Interviewer: The surface to be covered belongs to a DUF4279 domain-containing protein from Streptomyces cinereoruber, and consists of beta strands with neighbouring helices and loops.

The target's sequence is MTAVWGSVATSLTVTGAGADVQAVERALDPVRAAAEERPGMSVRYGPDEWTFTVDALFSADPDEQIAALAALVEPRIDRIGDLARSGCLVRIDVSGTLGTRERLVFSARSAERLAALGLPLSFTTLMKDGIPSEDPLAWLDPPRSS

The starting minibinder, of 73 residues, is PPTVELVAWPTDRGREHVLYPSGGPPPRDHLDDERLRIWADGTRSDDPDARARRRRRTSSDALRRLAALARAQ

A model of the two together, with the target as the first chain:
Amino acid sequence: MTAVWGSVATSLTVTGAGADVQAVERALDPVRAAAEERPGMSVRYGPDEWTFTVDALFSADPDEQIAALAALVEPRIDRIGDLARSGCLVRIDVSGTLGTRERLVFSARSAERLAALGLPLSFTTLMKDGIPSEDPLAWLDPPRSS
Amino acid sequence: PPTVELVAWPTDRGREHVLYPSGGPPPRDHLDDERLRIWADGTRSDDPDARARRRRRTSSDALRRLAALARAQ
């Protein structure tokens, strides 16, 4: 198995958290507490976001990041659902720094576990210099099957 | 063990990428295959409500289907 995404990170993001920061903290305090005890896990507060991240210091293996995040989110899923119903957008994101045609590889089990959470899921690609890396139309033919 | 493999492809919208299964079906226009689309975006979306609705439903279903295909191999 070849992991080719640089700086892969898996995160849980609550957008709209600024409207009621205490409600978000009450729902997610065990996640914050776990993050404080483990290298490679962190919580960040932005003006309107609360983000928990498992990054490459914890593990460069996205399957291990996903398992760690899911283990903390699964017991809180009902409370997270309450935040979503109150107007927050809660999503899981997998991000990394990559060039064109780089790959993210993870297990089918991890994919099923993420899907079972029922939360919006996104994959975010951060470009090395903020510019599309190559001719955007040169890739209209996808890679052949392996 | 079965794996899911996603490859980043640019779109005709410049800074957006779409994650696409390696070895998946050859799309005539992969931008129109919402059942397999999982967003990759180096910048924030212009219309968060519309994108969030699509990602919320499509990404989970697409990921479930990719996992099932991987296990069948």
């Amino acid at each position: 198995m070849t992991a080719v995404w640089g700086s892969v990170a898996t995160s849980l993001t609550v957008t709209g958290a600024g409207a009621d920061v205490q409600a978000v903290e009450r729902a997610l305090d065990p996640v914050r507490a776990a993050a404080e005890e483990r290298p490679g896990m962190s919580v960040r507060y932005g003006p309107d976001e609360w983000t928990f991240t498992v990054d490459a210091l914890f593990s460069a293996d996205p399957d291990e990041q996903i398992a760690a995040l899911a283990a903390l989110v699964e017991p809180r899923i009902d409370r997270i659902g309450d935040l979503a119903r109150s107007g927050c957008l809660v999503r899981i994101d997998v991000s990394g720094t990559l060039g064109t045609r780089e790959r993210l590889v993870f297990s089918a089990r991890s994919a099923e576990r993420l899907a079972a959470l029922g939360l919006p899921l996104s994959f975010t690609t951060l470009m090395k210099d903020g510019i599309p890396s190559e001719d955007p139309l040169a890739w209209l033919d996808p890679p052949r099957s392996s | 063990p079965p794996t899911v493999e996603l490859v980043a492809w640019p779109t005709d919208r410049g800074r957006e990428h779409v994650l696409y299964p390696s070895g998946g079906p050859p799309p005539r226009d992969h931008l129109d295959d919402e059942r397999l689309r999982i967003w990759a975006d180096g910048t924030r979306s212009d219309d968060p409500d519309a994108r969030a609705r699509r990602r919320r439903r499509t990404s989970s279903d697409a990921l479930r289907r990719l996992a099932a295909l991987a296990r069948a191999q």

How should we read the outcomes?

Designer: Every structure and binding effect here is computed, not measured. Each round is compared with the incumbent, the best design so far.

Interviewer: What comes of valine in place of Trp39, in the binder's first helix, with asparagine in place of Ala67, in its second?

Designer: The starting binder has no reliable placement on the target, so neither residue has assignable contacts. Predicted affinity decreases. The placement stays uncertain, and neither swap can be blamed alone.

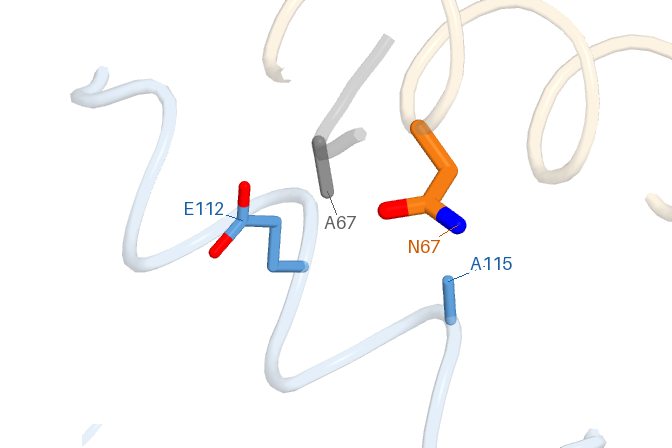
Asparagine (new, orange) in place of Ala67 (old, gray), with target Glu112 and Ala115 in blue. Dashes in these pictures mark polar contacts in a single prediction; only those that persist from model to model count as bonds in the text.

Interviewer: And alanine in place of Thr3, in the first strand?

Designer: The threonine's partners are unknown. Predicted affinity holds level without its hydroxyl and branching, and the binder's position remains unresolved.

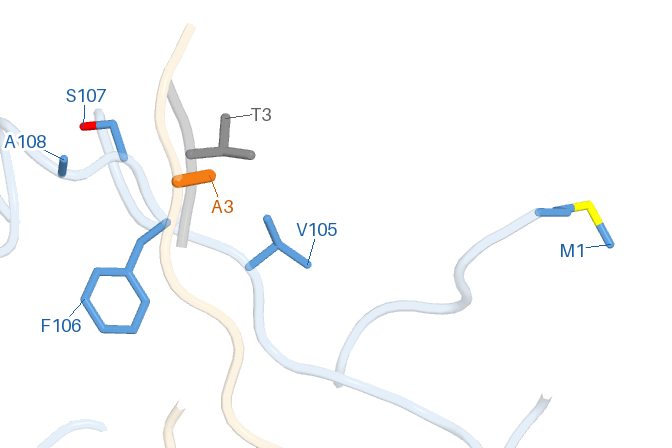
Alanine in place of Thr3, near target Val105, Phe106 and Ser107.

Interviewer: What about tyrosine in place of Asp41, in the first helix?

Designer: No contacts can be trusted for this aspartate. Trading its charge for an aromatic ring leaves predicted affinity about the same, with no clear docking.

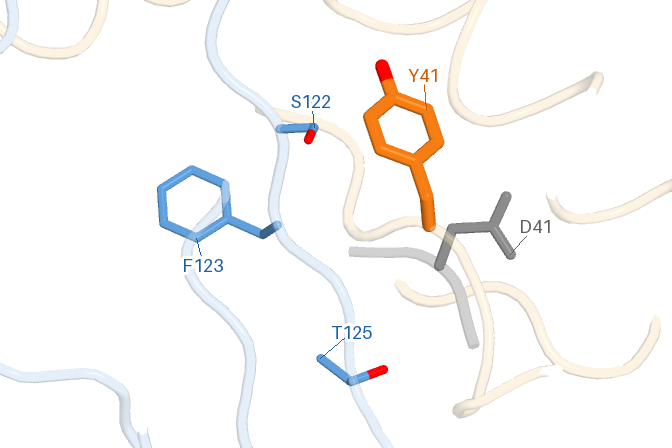
Tyrosine in place of Asp41, with target Ser122, Phe123 and Thr125.

Interviewer: Suppose the first strand takes tyrosine in place of Val4 and threonine in place of Leu6?

Designer: Both originals are hydrophobic, with no established partners yet. The pair is predicted to destabilize the complex. The strand becomes more polar, but without a dependable structure the cause is open.

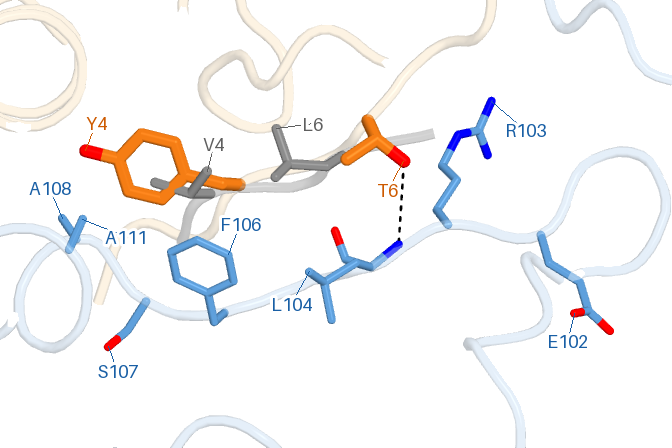
Tyrosine in place of Val4 and threonine in place of Leu6, near target Arg103, Leu104 and Phe106.

Interviewer: How does the second helix take tryptophan in place of Ala67?

Designer: What the alanine touches is still unclear. Predicted affinity decreases. The much larger side chain may be hard to accommodate, though no trustworthy placement shows that.

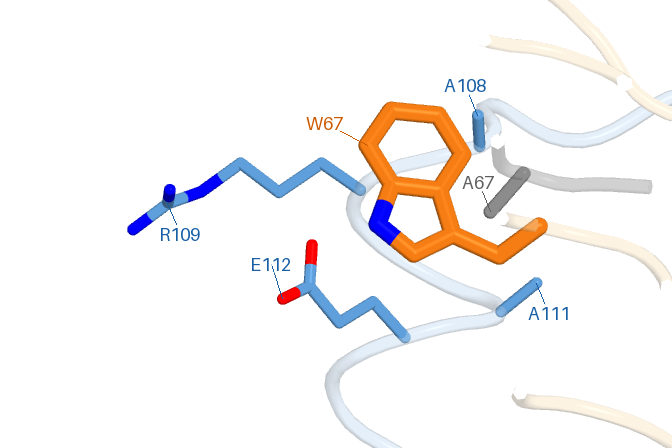
Tryptophan in place of Ala67, beside target Ala108, Ala111 and Glu112.

Interviewer: And tyrosine in place of Arg44, in the third strand?

Designer: The arginine has no identifiable partner. Replacing it makes little difference to predicted affinity, and the docking stays undefined.

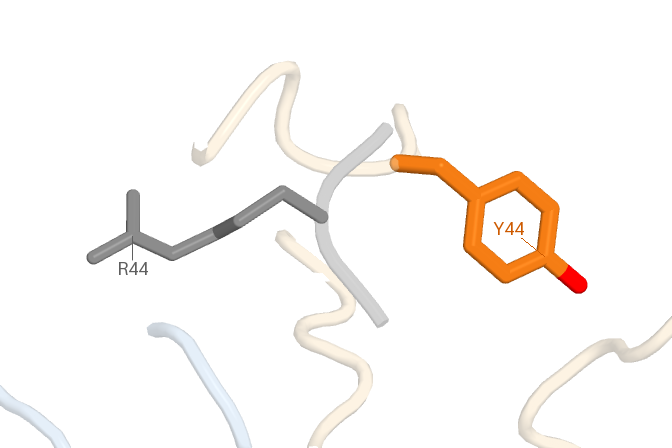
Tyrosine in place of Arg44, with no target residue near enough to show.

Interviewer: What does threonine in place of Ile38 do in the first helix?

Designer: Again I cannot assign the original any contacts. The smaller, more polar residue is predicted to be roughly neutral, so the starting design remains the incumbent.

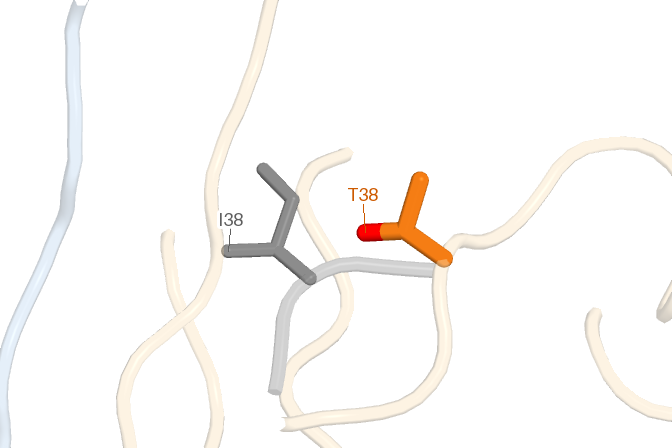
Threonine in place of Ile38, with no target residue within drawing range.

Interviewer: What about valine in place of Thr58, in the fourth strand?

Designer: The threonine's contacts are likewise undetermined. The modelled interface improves, and this becomes the incumbent. The binder now has a credible position, with Val58 hydrogen-bonding backbone to backbone with target Leu121 and resting against target Phe123. Valine keeps threonine's strand-friendly branching but exchanges a hydroxyl for a methyl, which probably suits this hydrophobic patch.

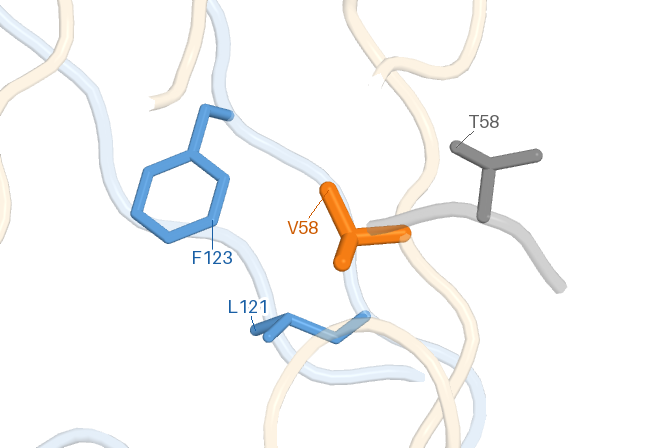
Valine in place of Thr58, beside target Leu121 and Phe123.

Interviewer: What follows from phenylalanine in place of Asp47, in a loop, with alanine in place of Arg71, in the second helix?

Designer: Asp47 has no lasting contact with the target, while Arg71 lies against target Ala108 and forms a salt bridge with target Glu112. The modelled interface deteriorates, and the placement becomes uncertain again. Losing the salt bridge is a plausible cause, but the phenylalanine could also contribute.

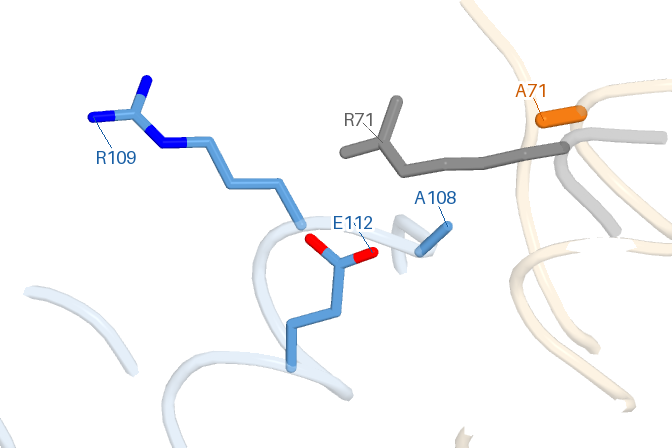
Alanine in place of Arg71, with target Ala108, Arg109 and Glu112.

Interviewer: How does alanine in place of Thr3 fare on this incumbent?

Designer: Here the threonine lies along target Val105, Phe106 and Ser107. Predicted affinity is essentially unchanged, and the swap is not kept. Alanine only grazes that stretch; binder Pro2 leaves target Ala108, while binder Leu6 reaches target Trp5. The threonine's packing seems dispensable.

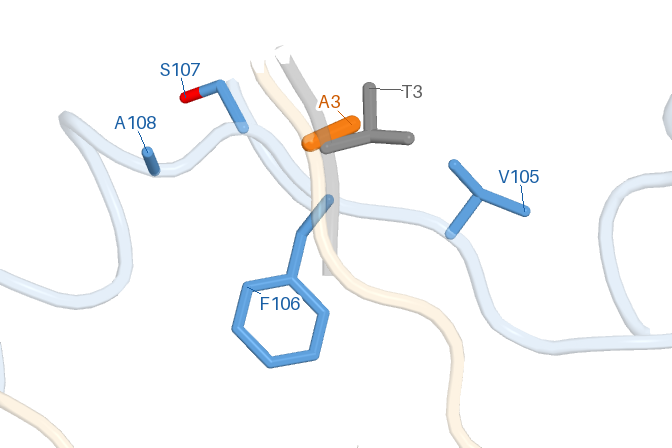
Alanine in place of Thr3, along target Val105 through Ala108.

Interviewer: And tyrosine in place of Ala52, in the loop before the fourth strand?

Designer: The alanine shares a backbone hydrogen bond with target Met127. Predicted affinity stays about level, so the incumbent stands. Tyrosine keeps the bond and leans on that methionine, and binder Arg53 meets target Leu126. Those gains may be offset as binder Pro2 and Leu6 lose target Ala108 and Leu104, respectively.

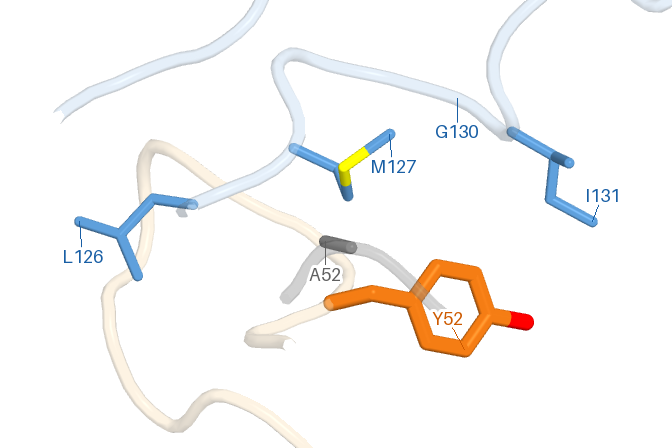
Tyrosine in place of Ala52, near target Leu126, Met127 and Ile131.

Interviewer: What happens with asparagine in place of Arg54, in the fourth strand?

Designer: The arginine's backbone pairs with that of target Thr125. The swap is predicted neither to stabilize nor to destabilize the complex appreciably, and is dropped. The binder shifts, with Asn54 merely touching that threonine and Ala52 losing its bond to target Met127. New packing, including binder His17 on target Leu98 and binder Ile38 on target Phe123, may compensate.

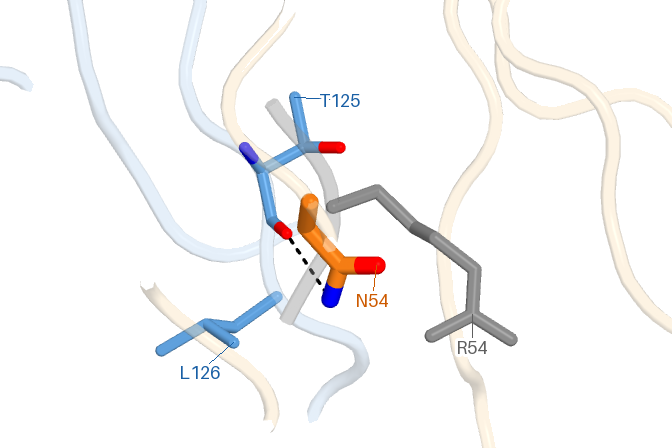
Asparagine in place of Arg54, beside target Thr125 and Leu126.

Interviewer: What about leucine in place of Arg51 together with histidine in place of Arg56?

Designer: Arg51, in the loop, has no consistent target partner; Arg56, in the fourth strand, pairs its backbone with target Phe123. Predicted affinity increases, and both swaps join the incumbent. Histidine keeps the bond and leucine finds no partner, so the contacts don't explain the gain. Thinning the positive charge of an arginine-rich stretch might help, but neither swap can be credited alone.

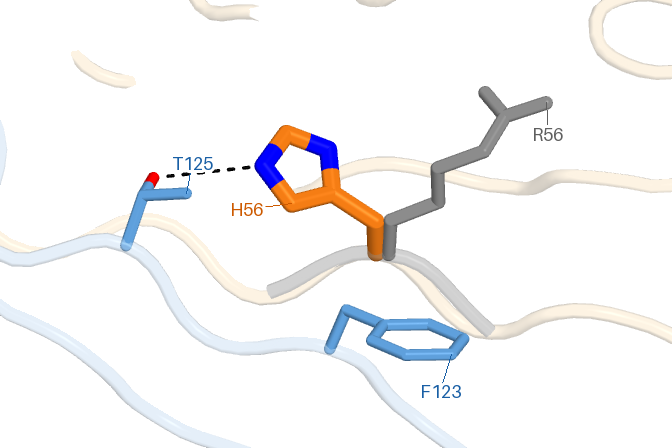
Histidine in place of Arg56, near target Phe123 and Thr125.

Interviewer: And valine in place of Trp9, in the first strand?

Designer: The tryptophan rests on target Arg101. This swap is predicted to stabilize the complex and is carried forward. Valine just brushes target Trp139, while binder Leu6 gains target Leu98 and binder Arg53 loses target Thr124. The benefit may be indirect, with a branched residue that favors strands helping this one settle.

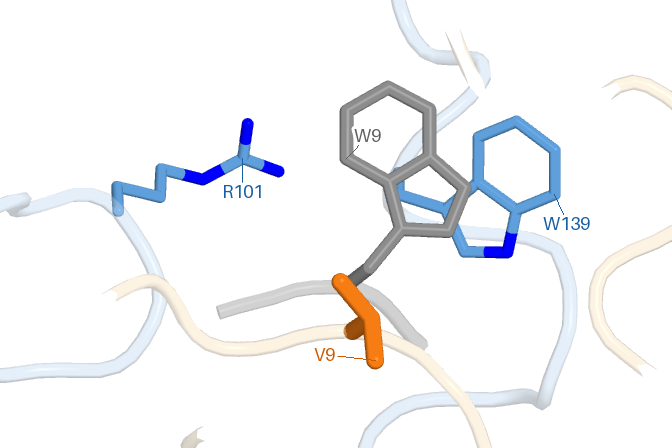
Valine in place of Trp9, with target Arg101 and Trp139.

Interviewer: Back in the loop, what does leucine in place of Ala52 do?

Designer: The alanine still has its backbone bond to target Met127. Predicted affinity decreases sharply. That bond survives, but binder Leu6 trades target Leu98 and Leu104 for Trp5, and binder Pro10 loses target Trp139. Since tyrosine is tolerated here on an earlier incumbent, size alone is a poor explanation; disturbed packing along the first strand may matter more.

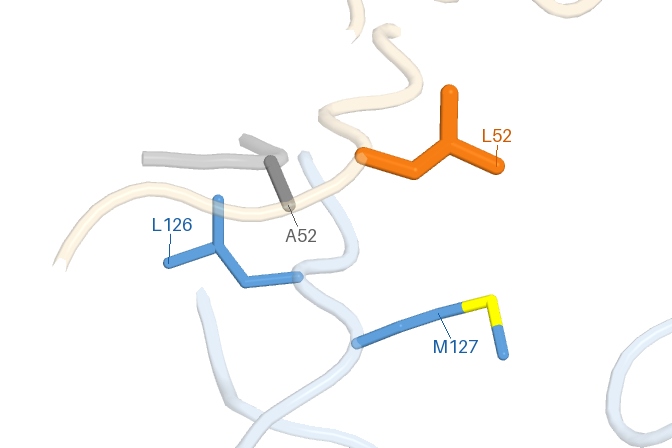
Leucine in place of Ala52, beside target Leu126 and Met127.

Interviewer: How about tryptophan in place of His56?

Designer: The histidine bonds through its backbone to target Phe123. The modelled interface deteriorates greatly. Tryptophan keeps the bond, but the binder moves: its Leu6 and His17 come off target Leu98, and Leu6 also off target Leu104. Binder Arg53 and Arg55 gain contacts with target Thr124. Perhaps the broad double ring fits less easily than histidine or flexible arginine.

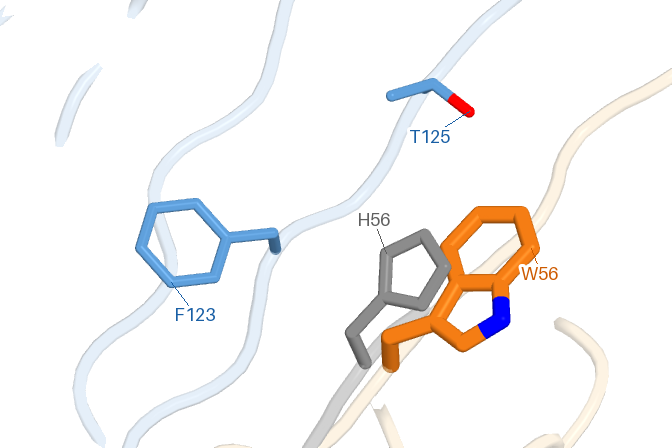
Tryptophan in place of His56, near target Phe123 and Thr125.

Interviewer: And glutamate in place of Asp41, in the first helix?

Designer: The aspartate makes no persistent contact with the target. The swap is predicted to destabilize the complex severely. Glutamate, just one methylene longer, makes none either, yet binder Leu6 loses target Leu104 and Phe123, and binder Val58 loses its packing against target Leu121. An effect through the binder's own fold is possible, but the contacts don't show how.

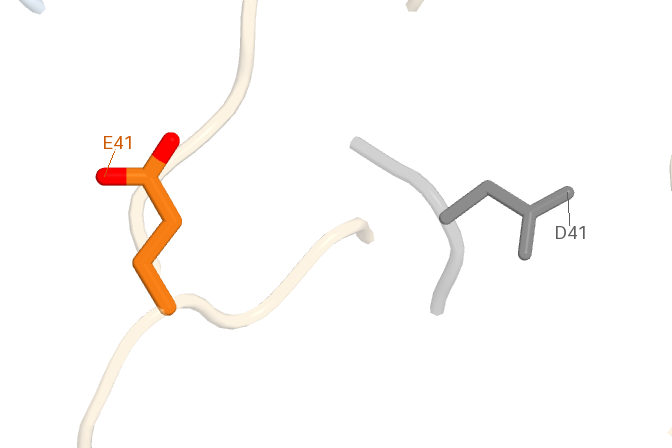
Glutamate in place of Asp41, with no target residue close enough to appear.

Interviewer: What comes of histidine in place of Arg53, in the fourth strand?

Designer: The arginine lies against target Leu126. There is a large decrease in predicted affinity. Histidine keeps that contact and adds target Thr124, and binder Leu6 reaches target Trp5, but binder Val58 no longer nestles against target Leu121. That hydrophobic loss may outweigh the additions.

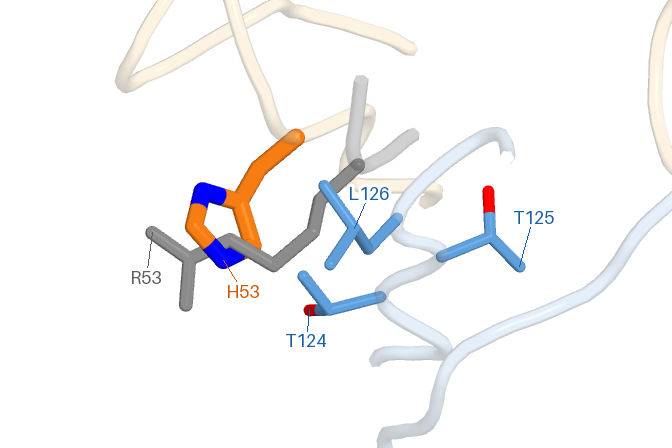
Histidine in place of Arg53, beside target Thr124, Thr125 and Leu126.

Interviewer: Which design is best overall?

Designer: The one with valine in place of Trp9, leucine in place of Arg51, histidine in place of Arg56 and valine in place of Thr58. Its predicted affinity is far above the starting design's, and its interface is modelled with confidence.

Its sequence is PPTVELVAVPTDRGREHVLYPSGGPPPRDHLDDERLRIWADGTRSDDPDALARRRHRVSSDALRRLAALARAQ

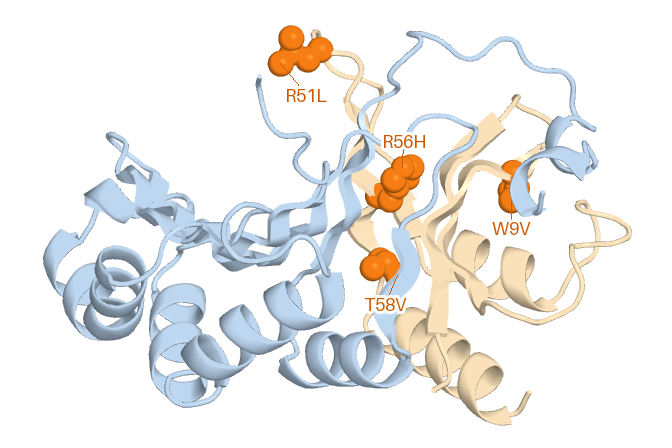
The whole final complex, target pale blue and binder pale orange, with side chains that differ from the start as orange spheres.

Interviewer: So what does this target want from a binder?

Designer: The predictions favor backbone pairing along two target segments. Binder Pro2, Val4 and Leu6 bond to target Ala108, Phe106 and Leu104, while binder Ala52, Arg54, His56 and Val58 bond to target Met127, Thr125, Phe123 and Leu121.

Around that pairing they favor hydrophobic side chains. Binder Val4, Leu6, Leu19 and Val58 together cover target Leu98, Leu104, Phe106, Leu121 and Phe123. Single swaps support valine at binder positions 58 and 9; most other roles are read from the model. Binder His17 adds hydrogen bonds to target Thr125 and the backbone of target Leu98 and Gly99. On the target's helix, binder Leu63 and the small Ala67 supply packing, Ser60 and Arg64 bond to the backbone of target Ala115, and binder Arg71 offers a positive charge to target Glu112.

In the binder, the predictions argue against tryptophan at 56 or 67, leucine at 52, histidine at 53 and glutamate at 41, and against the paired swaps at 4 and 6, 39 and 67, and 47 and 71. The steepest predicted losses all coincide with lost packing at binder Leu6 or Val58, so the predictions favor keeping those side chains seated over adding contacts elsewhere.